The target was the copper chaperone CopZ from Pedobacter cryoconitis.

Target sequence: MKMLGLEISNLKDGYCISTVTLSVLNTPGAYLIAVLPGIMVISYEPLLTSVEKIMRAVTRLGYKIKKIVQ

Starting nanobody, numbered sequentially along the chain: QVQLVESGGGSVQAGGSLRLSCVASGDTSGINVMGWFRQAPGKEREGVAALVKFVRRAYYADSVKGRFTVSLDNAKNTVYLQMNSLKPEDTALYYCAAGSSVLLTEFDPSSYKYWGQGTQVTVSA

All structures and effects described here were computed from predicted models of the binding interface, and none was measured.

## Mutant T105V

The starting nanobody served as the first reference. T105V replaced a CDR3 threonine that had no consistent contact with the target. Predicted affinity was essentially unchanged, and the replacement was not kept.

The new valine lay against target Val35 and Leu36, and binder Val102 gained a backbone hydrogen bond with target Ile33. In CDR2, Val52 and Val55 each found a new partner, but Val55 left target Gly5 and Ile39, and Tyr59 lost its hydrogen bond to the backbone of target Pro37. The gains and losses may have cancelled.

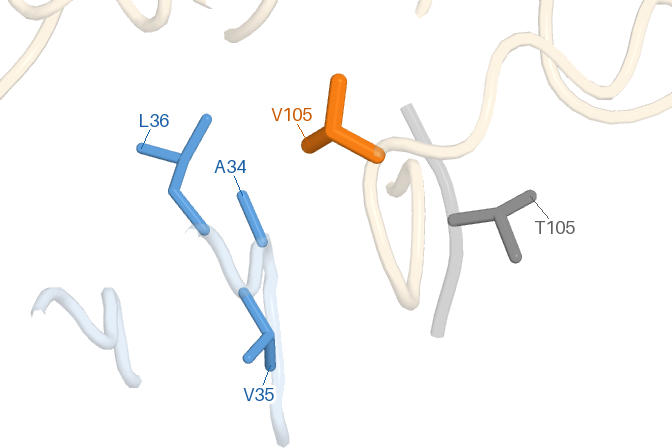
T105V near target Ala34, Val35 and Leu36, with the old binder laid onto the new pose; in close-ups the old side chain is gray, the new one orange and target residues blue. These views use one predicted model apiece and draw its polar contacts as dashes; the text follows the consensus of the predictions, so the two can differ.

## Mutant V55R/S100I

V55R replaced a CDR2 valine that rested on target Gly5, Ile39 and Val69, and S100I replaced a CDR3 serine that only grazed target Ile33. The mutant was a far poorer predicted binder than the reference.

No reliable binding arrangement emerged, so new contacts could not be assigned. A long, charged arginine would plausibly fit badly among the nonpolar neighbors of position 55, although its effect could not be separated from that of the isoleucine.

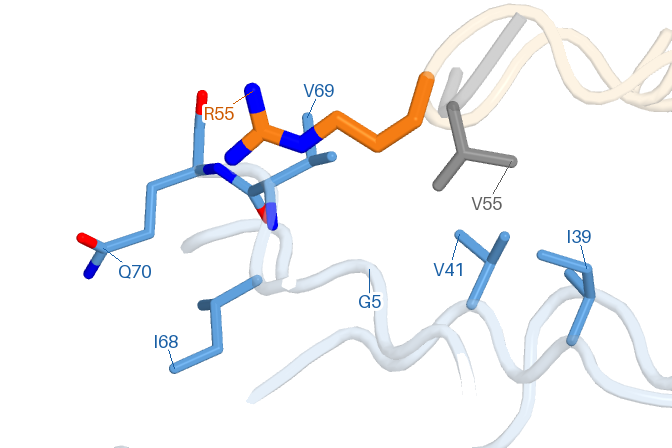
V55R laid onto the earlier design's pose, beside target Gly5, Ile39, Val41 and Val69.

## Mutant S100G

S100G removed the side chain of the same CDR3 serine, which had marginal contact with target Ile33. Predicted affinity rose, and this mutant became the reference.

Gly100 remained just as peripheral, so the contacts did not explain the gain. Glycine can adopt backbone angles unfavorable to other residues and may have let CDR3 settle more comfortably.

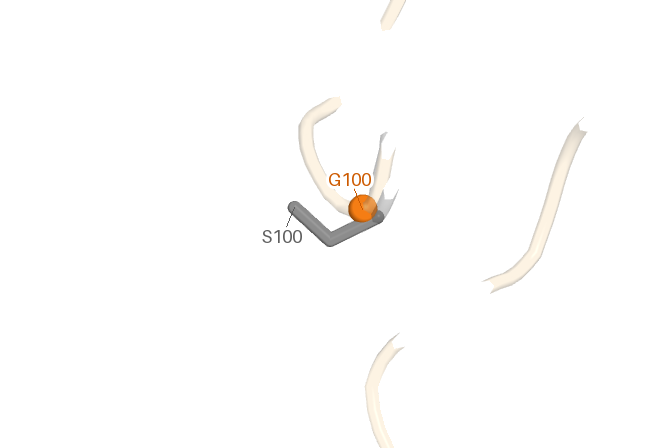
S100G, with no target residue close enough to be drawn.

## Mutant F54I

Binder Phe54, in CDR2, covered a broad patch formed by target Met3, Leu4, Gly5, Val41, Val69 and Gln70. With F54I, the nanobody was expected to be a much weaker binder, and phenylalanine was retained.

Isoleucine reached all of these residues except Gln70, a small difference for so large an effect. Its side chain branches next to the backbone and may have fitted the patch or the loop less well than the flat ring.

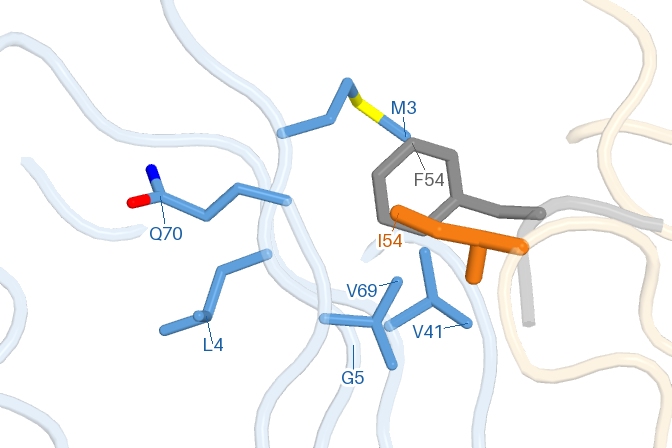
F54I among target Met3, Leu4, Gly5, Val41, Val69 and Gln70.

## Mutant V33W/R57F

V33W replaced a CDR1 valine in contact with target Leu36. R57F replaced a CDR2 arginine that formed a salt bridge with target Glu7 and leaned on Ile39. Predicted affinity fell, and neither replacement was carried forward.

Trp33 only brushed target Ile33, while Phe57 touched Glu7 and Ile39 but could not pair with the acidic charge. Binder Val52 also lost target Leu36. New contacts from Val55 and Leu103, including a backbone hydrogen bond, apparently did not compensate. Either replacement could have been responsible.

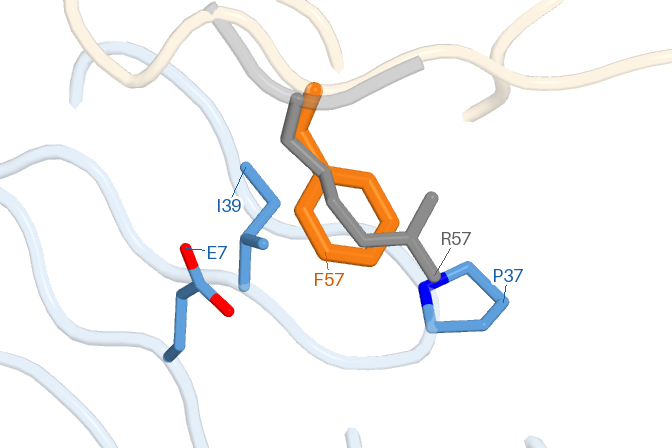
R57F beside target Glu7, Pro37 and Ile39.

## Mutant V55E

V55E introduced a negative charge in place of the valine seated on target Gly5, Ile39 and Val69. Predicted affinity dropped sharply, and the reference stood.

As with the arginine-containing mutant, the model could not place the binder with confidence, but this time position 55 alone had changed. Burying a carboxylate against hydrocarbon side chains strips it of water without supplying a partner, which was the likely cost here.

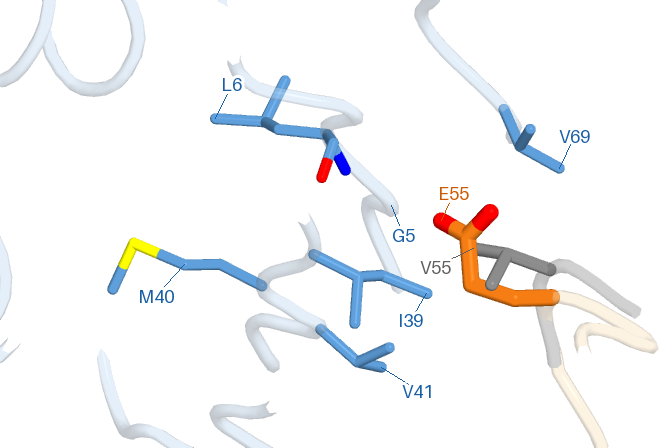
V55E with target Gly5, Ile39, Val41 and Val69.

## Mutant F54N

F54N put a small polar amide in place of the ring spanning target Met3 to Gly5, Val41, Val69 and Gln70. The result was a much poorer predicted binder and was set aside.

Asn54 formed a hydrogen bond to the backbone of target Gly5 but otherwise touched only Val41. Binder Val52 lost target Leu36 and Val55 lost Val69, although CDR3 gained contacts along target Ile33 to Val35. The hydrogen bond was probably a poor exchange for broad nonpolar coverage.

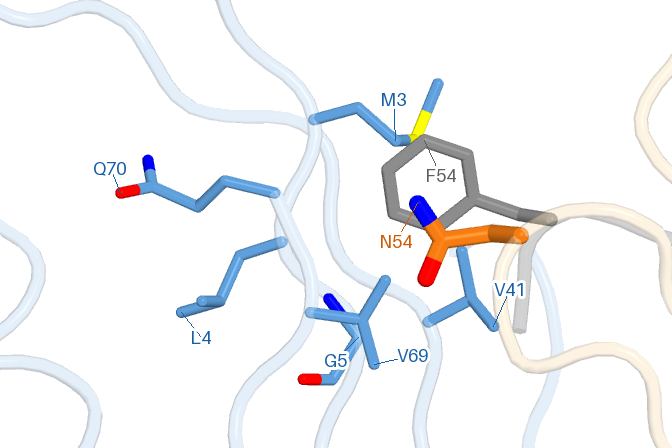
F54N with target Met3, Leu4, Gly5, Val41, Val69 and Gln70.

## Mutant L104G

L104G removed a CDR3 side chain that lay against Ile17 in a target helix. This mutant was expected to be a much stronger binder and became the reference, now carrying S100G/L104G.

Gly104 formed a backbone-to-backbone hydrogen bond with Val35 in a target strand. Binder Ser101 gained contact with target Ile33, Val52 shifted from Leu36 to Ala34, and Val55 shifted from Gly5 to Val41. Removing the leucine probably let CDR3 lie more snugly along the strand, a benefit that outweighed the lost helix contact.

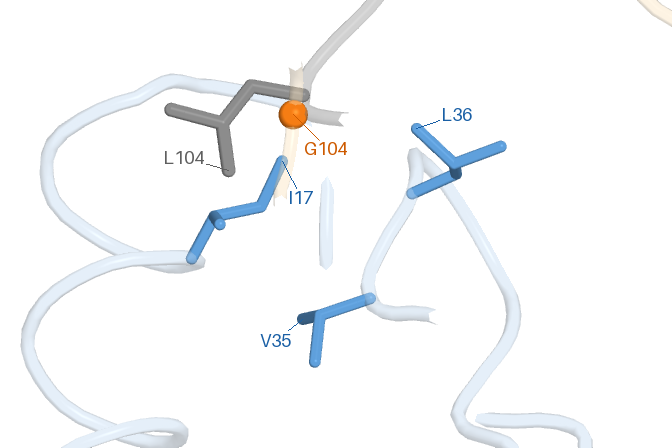
L104G near target Ile17, Val35 and Leu36.

## Mutant S101D

S101D replaced the CDR3 serine that now touched target Ile33. Predicted affinity declined, so serine stayed.

Asp101 still touched Ile33, but binder Val52 and Val102 both lost target Ala34, while Val55 regained Gly5. A charge beside this nonpolar stretch may have disturbed the seating of the loop.

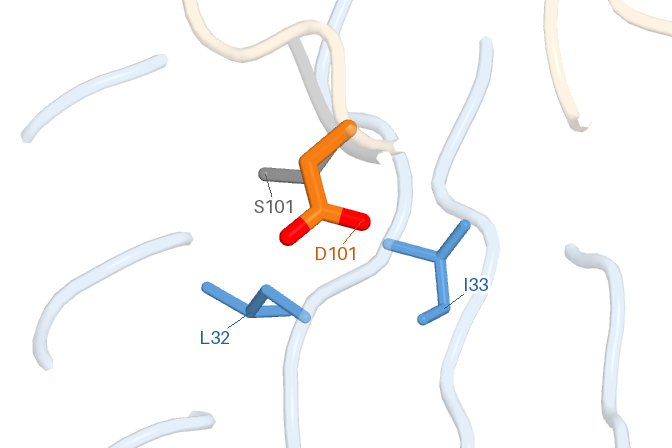
S101D beside target Leu32 and Ile33.

## Mutant F54Y

F54Y added a hydroxyl to the ring lying on target Met3, Leu4, Gly5, Val41, Val69 and Gln70. The mutant was about as good a predicted binder as the reference, which was retained.

Tyr54 preserved all of these contacts and added a hydrogen bond to the backbone of target Met3. The shared ring probably did most of the work, with the new bond merely repaying the cost of taking the hydroxyl out of water.

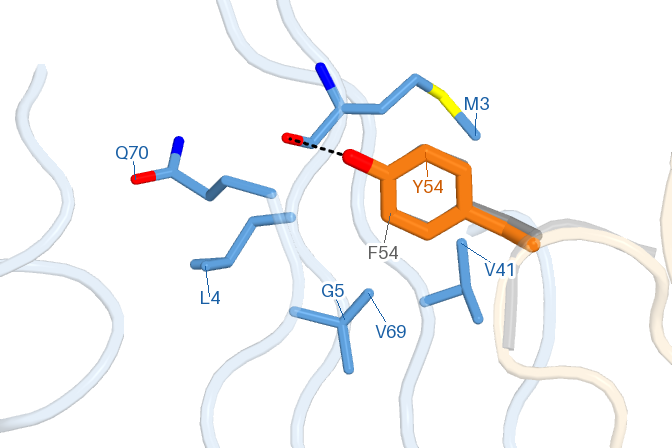
F54Y with target Met3, Leu4, Gly5, Val41, Val69 and Gln70.

## Mutant S101M/G104W

S101M/G104W enlarged two CDR3 residues: the serine against target Ile33 and the glycine hydrogen-bonded to target Val35. Predicted affinity fell steeply, and both replacements were discarded.

Met101 kept the Ile33 contact, and Trp104 kept the backbone bond while reaching target Ile17 and Thr21. Binder Val52 lost target Ala34, and Val55 picked up Gly5. Given the earlier benefit of removing leucine, bulk at position 104 was a likely liability, though methionine may have contributed.

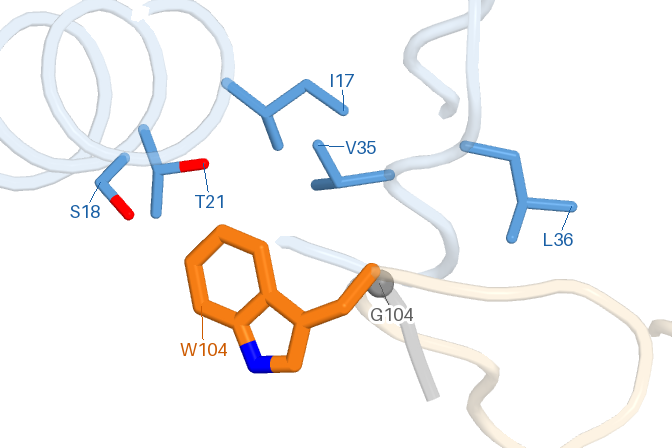
G104W near target Ile17, Thr21, Val35 and Leu36.

## Mutant L103E

Binder Leu103 in CDR3 nestled against target Leu32, Ala34 and Val35. L103E gave a poorer predicted binder and was not kept.

Glu103 made only glancing contact with target Thr21, Val35 and Leu36. Binder Val52 again lost target Ala34 as Val55 gained Gly5. The charged side chain probably favored water over the nonpolar surface that leucine had covered.

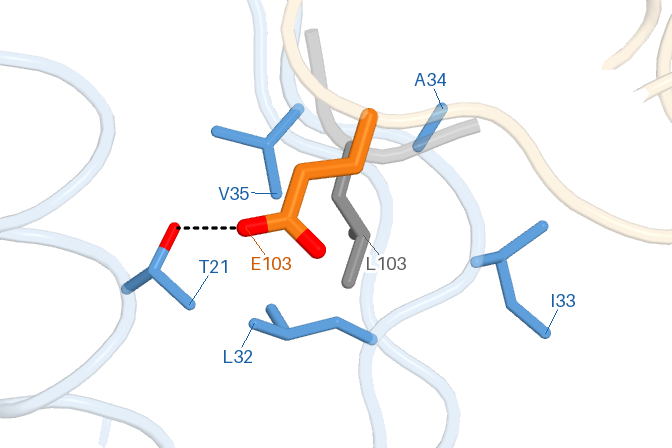
L103E with target Thr21, Leu32, Ala34 and Val35.

## Mutant V55A

V55A shortened the valine that, in the current reference, touched target Ile39, Val41 and Val69. The mutant was expected to be a far weaker binder, and valine was retained.

Ala55 reached only Ile39, and binder Val52 lost that residue while Tyr59 gained it. Since alanine is uncharged, avoiding charge was apparently not enough: position 55 also seemed to need sufficient nonpolar volume to bridge the target side chains.

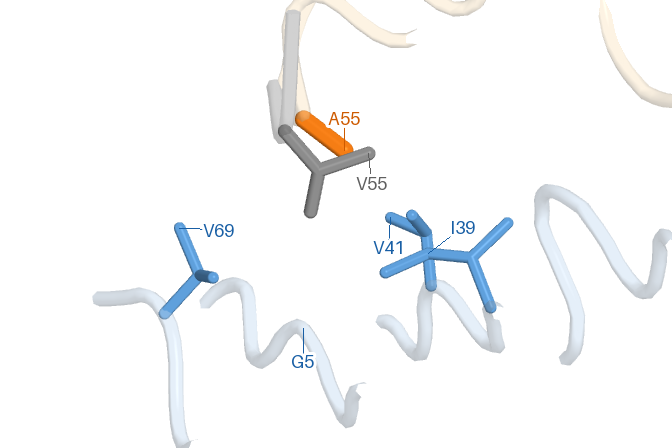
V55A among target Gly5, Ile39, Val41 and Val69.

## Mutant F54L/R57K

F54L replaced the ring covering target Met3 to Gly5, Val41, Val69 and Gln70. R57K replaced an arginine that by this stage touched only target Ile39, without the Glu7 salt bridge. Predicted affinity held roughly steady, and the reference was unchanged.

Leu54 contacted Met3, Leu4 and Val69, and Lys57 still lay on Ile39. Binder Val55 gained target Gly5, while Val102 lost Ala34. In this pairing, an aromatic ring was therefore dispensable. The contacts did not explain why leucine fared better than isoleucine, and the two were tested in different backgrounds.

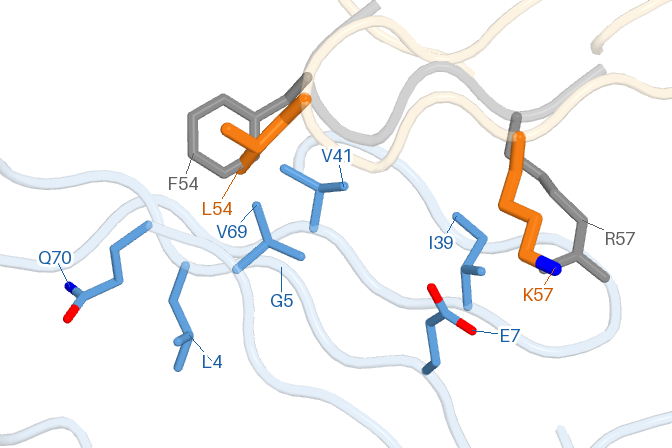
F54L/R57K with target Leu4, Gly5, Glu7, Ile39, Val41 and Val69.

## Mutant I31V/L103Y

I31V trimmed a CDR1 residue with no persistent target contact, and L103Y replaced the leucine on target Leu32, Ala34 and Val35. The mutant was expected to bind about as strongly as the reference and was not adopted.

Val31 likewise stayed clear of the target. Tyr103 gave up Ala34 and Val35 but lay against Leu32 and hydrogen-bonded to its backbone. Binder Ser101 lost target Ile33, and Val55 gained Gly5. Unlike glutamate, tyrosine offered a large nonpolar face, which together with the new bond may have balanced the losses.

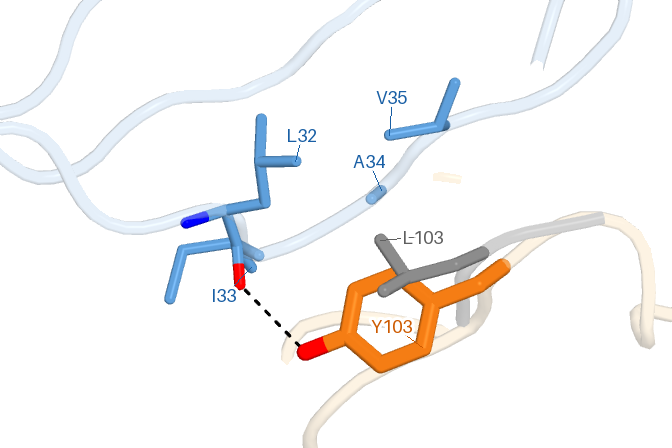
L103Y beside target Leu32, Ile33, Ala34 and Val35.

## Mutant I31T/G104L

I31T placed threonine at the same noncontacting CDR1 position, while G104L restored leucine in place of the glycine bonded to target Val35. The pair made a poorer predicted binder and was dropped.

Thr31 formed no lasting contact. Leu104 touched target Ala34 and Leu36 and kept the backbone bond to Val35. Binder Val33 and Val52 gained target Leu36 and Val55 gained Gly5, but the contacts of Asn32 with Ile33, Val52 with Ala34 and Val55 with Val41 disappeared.

Although not isolated here, leucine was the likelier cause. Both Leu104 and Trp104 could form the Val35 bond, so the advantage of glycine probably lay in its small size or flexibility as well.

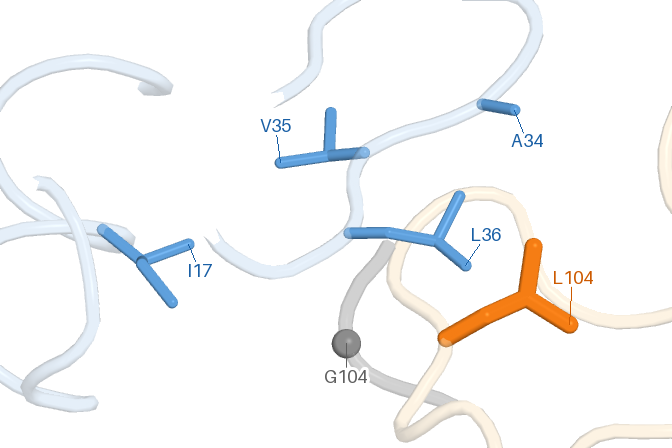
G104L near target Ile17, Ala34, Val35 and Leu36.

## Mutant F54W/E106P

F54W enlarged the ring on target Met3, Leu4, Gly5, Val41, Val69 and Gln70, and E106P replaced a CDR3 glutamate that touched target Leu36. Predicted affinity rose, and both replacements were carried forward.

Trp54 covered Met3, Val41, Val69 and Gln70 and hydrogen-bonded to the backbone of Val69. It no longer touched Leu4 or Gly5, but binder Val55 took up Gly5. Pro106 kept the Leu36 contact. Tryptophan may have anchored CDR2, and proline may have stiffened CDR3 while removing a charge beside a leucine, but neither was tested alone.

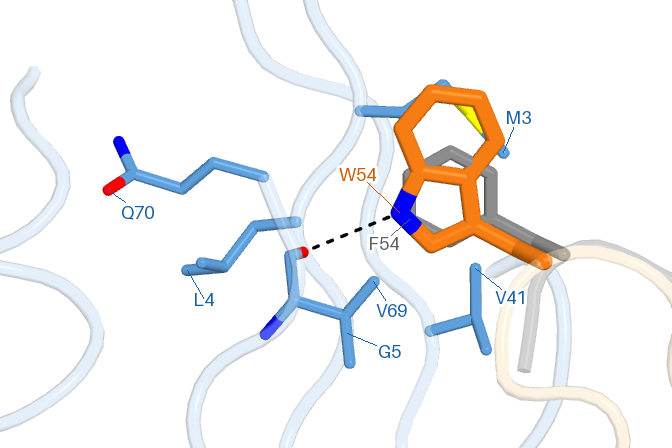
F54W with target Met3, Leu4, Gly5, Val41, Val69 and Gln70.

## Final design and target preferences

The best design carried F54W/S100G/L104G/E106P. It was expected to be a much stronger binder than the starting nanobody, and its interface was predicted with confidence.

Final sequence: QVQLVESGGGSVQAGGSLRLSCVASGDTSGINVMGWFRQAPGKEREGVAALVKWVRRAYYADSVKGRFTVSLDNAKNTVYLQMNSLKPEDTALYYCAAGGSVLGTPFDPSSYKYWGQGTQVTVSA

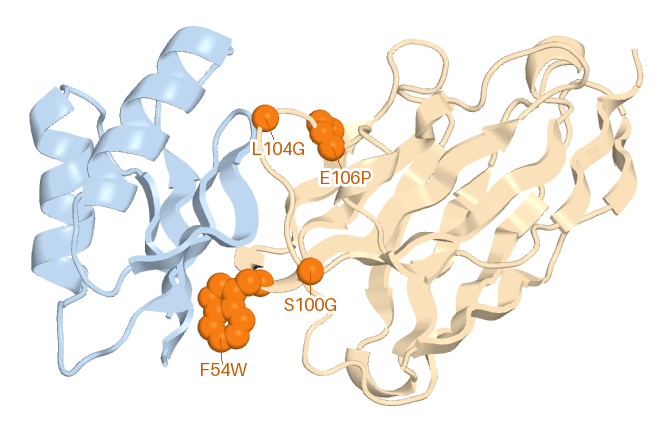
The whole final complex, with the target pale blue, the binder pale orange and side chains that differ from the start as orange spheres.

The predictions favored a binder that covered a largely nonpolar target surface with CDR2 and ran the CDR3 backbone along the strand containing target Ile33 to Val35.

In CDR2, position 54 favored a large hydrophobic side chain over target Met3, Val41 and Val69. Phenylalanine and tyrosine were comparable, and leucine and tryptophan each served alongside a second replacement, whereas isoleucine and asparagine were strongly disfavored. Position 55 favored valine against target Ile39, Val41 and Val69, with neither charge nor shortening tolerated. Binder Val52, Arg57 and Tyr59 supplied supporting contacts from target Ala34 to Ile39.

In CDR3, Val102 and Gly104 provided the backbone hydrogen bonds. The predictions favored glycine at positions 100 and 104, serine over aspartate at 101, and leucine or possibly tyrosine at 103, with proline at 106 supported only together with Trp54. The main things to avoid were charge at positions 55, 101 and 103, loss of nonpolar coverage at 54 and 55, and bulk at 104, even where it added contacts.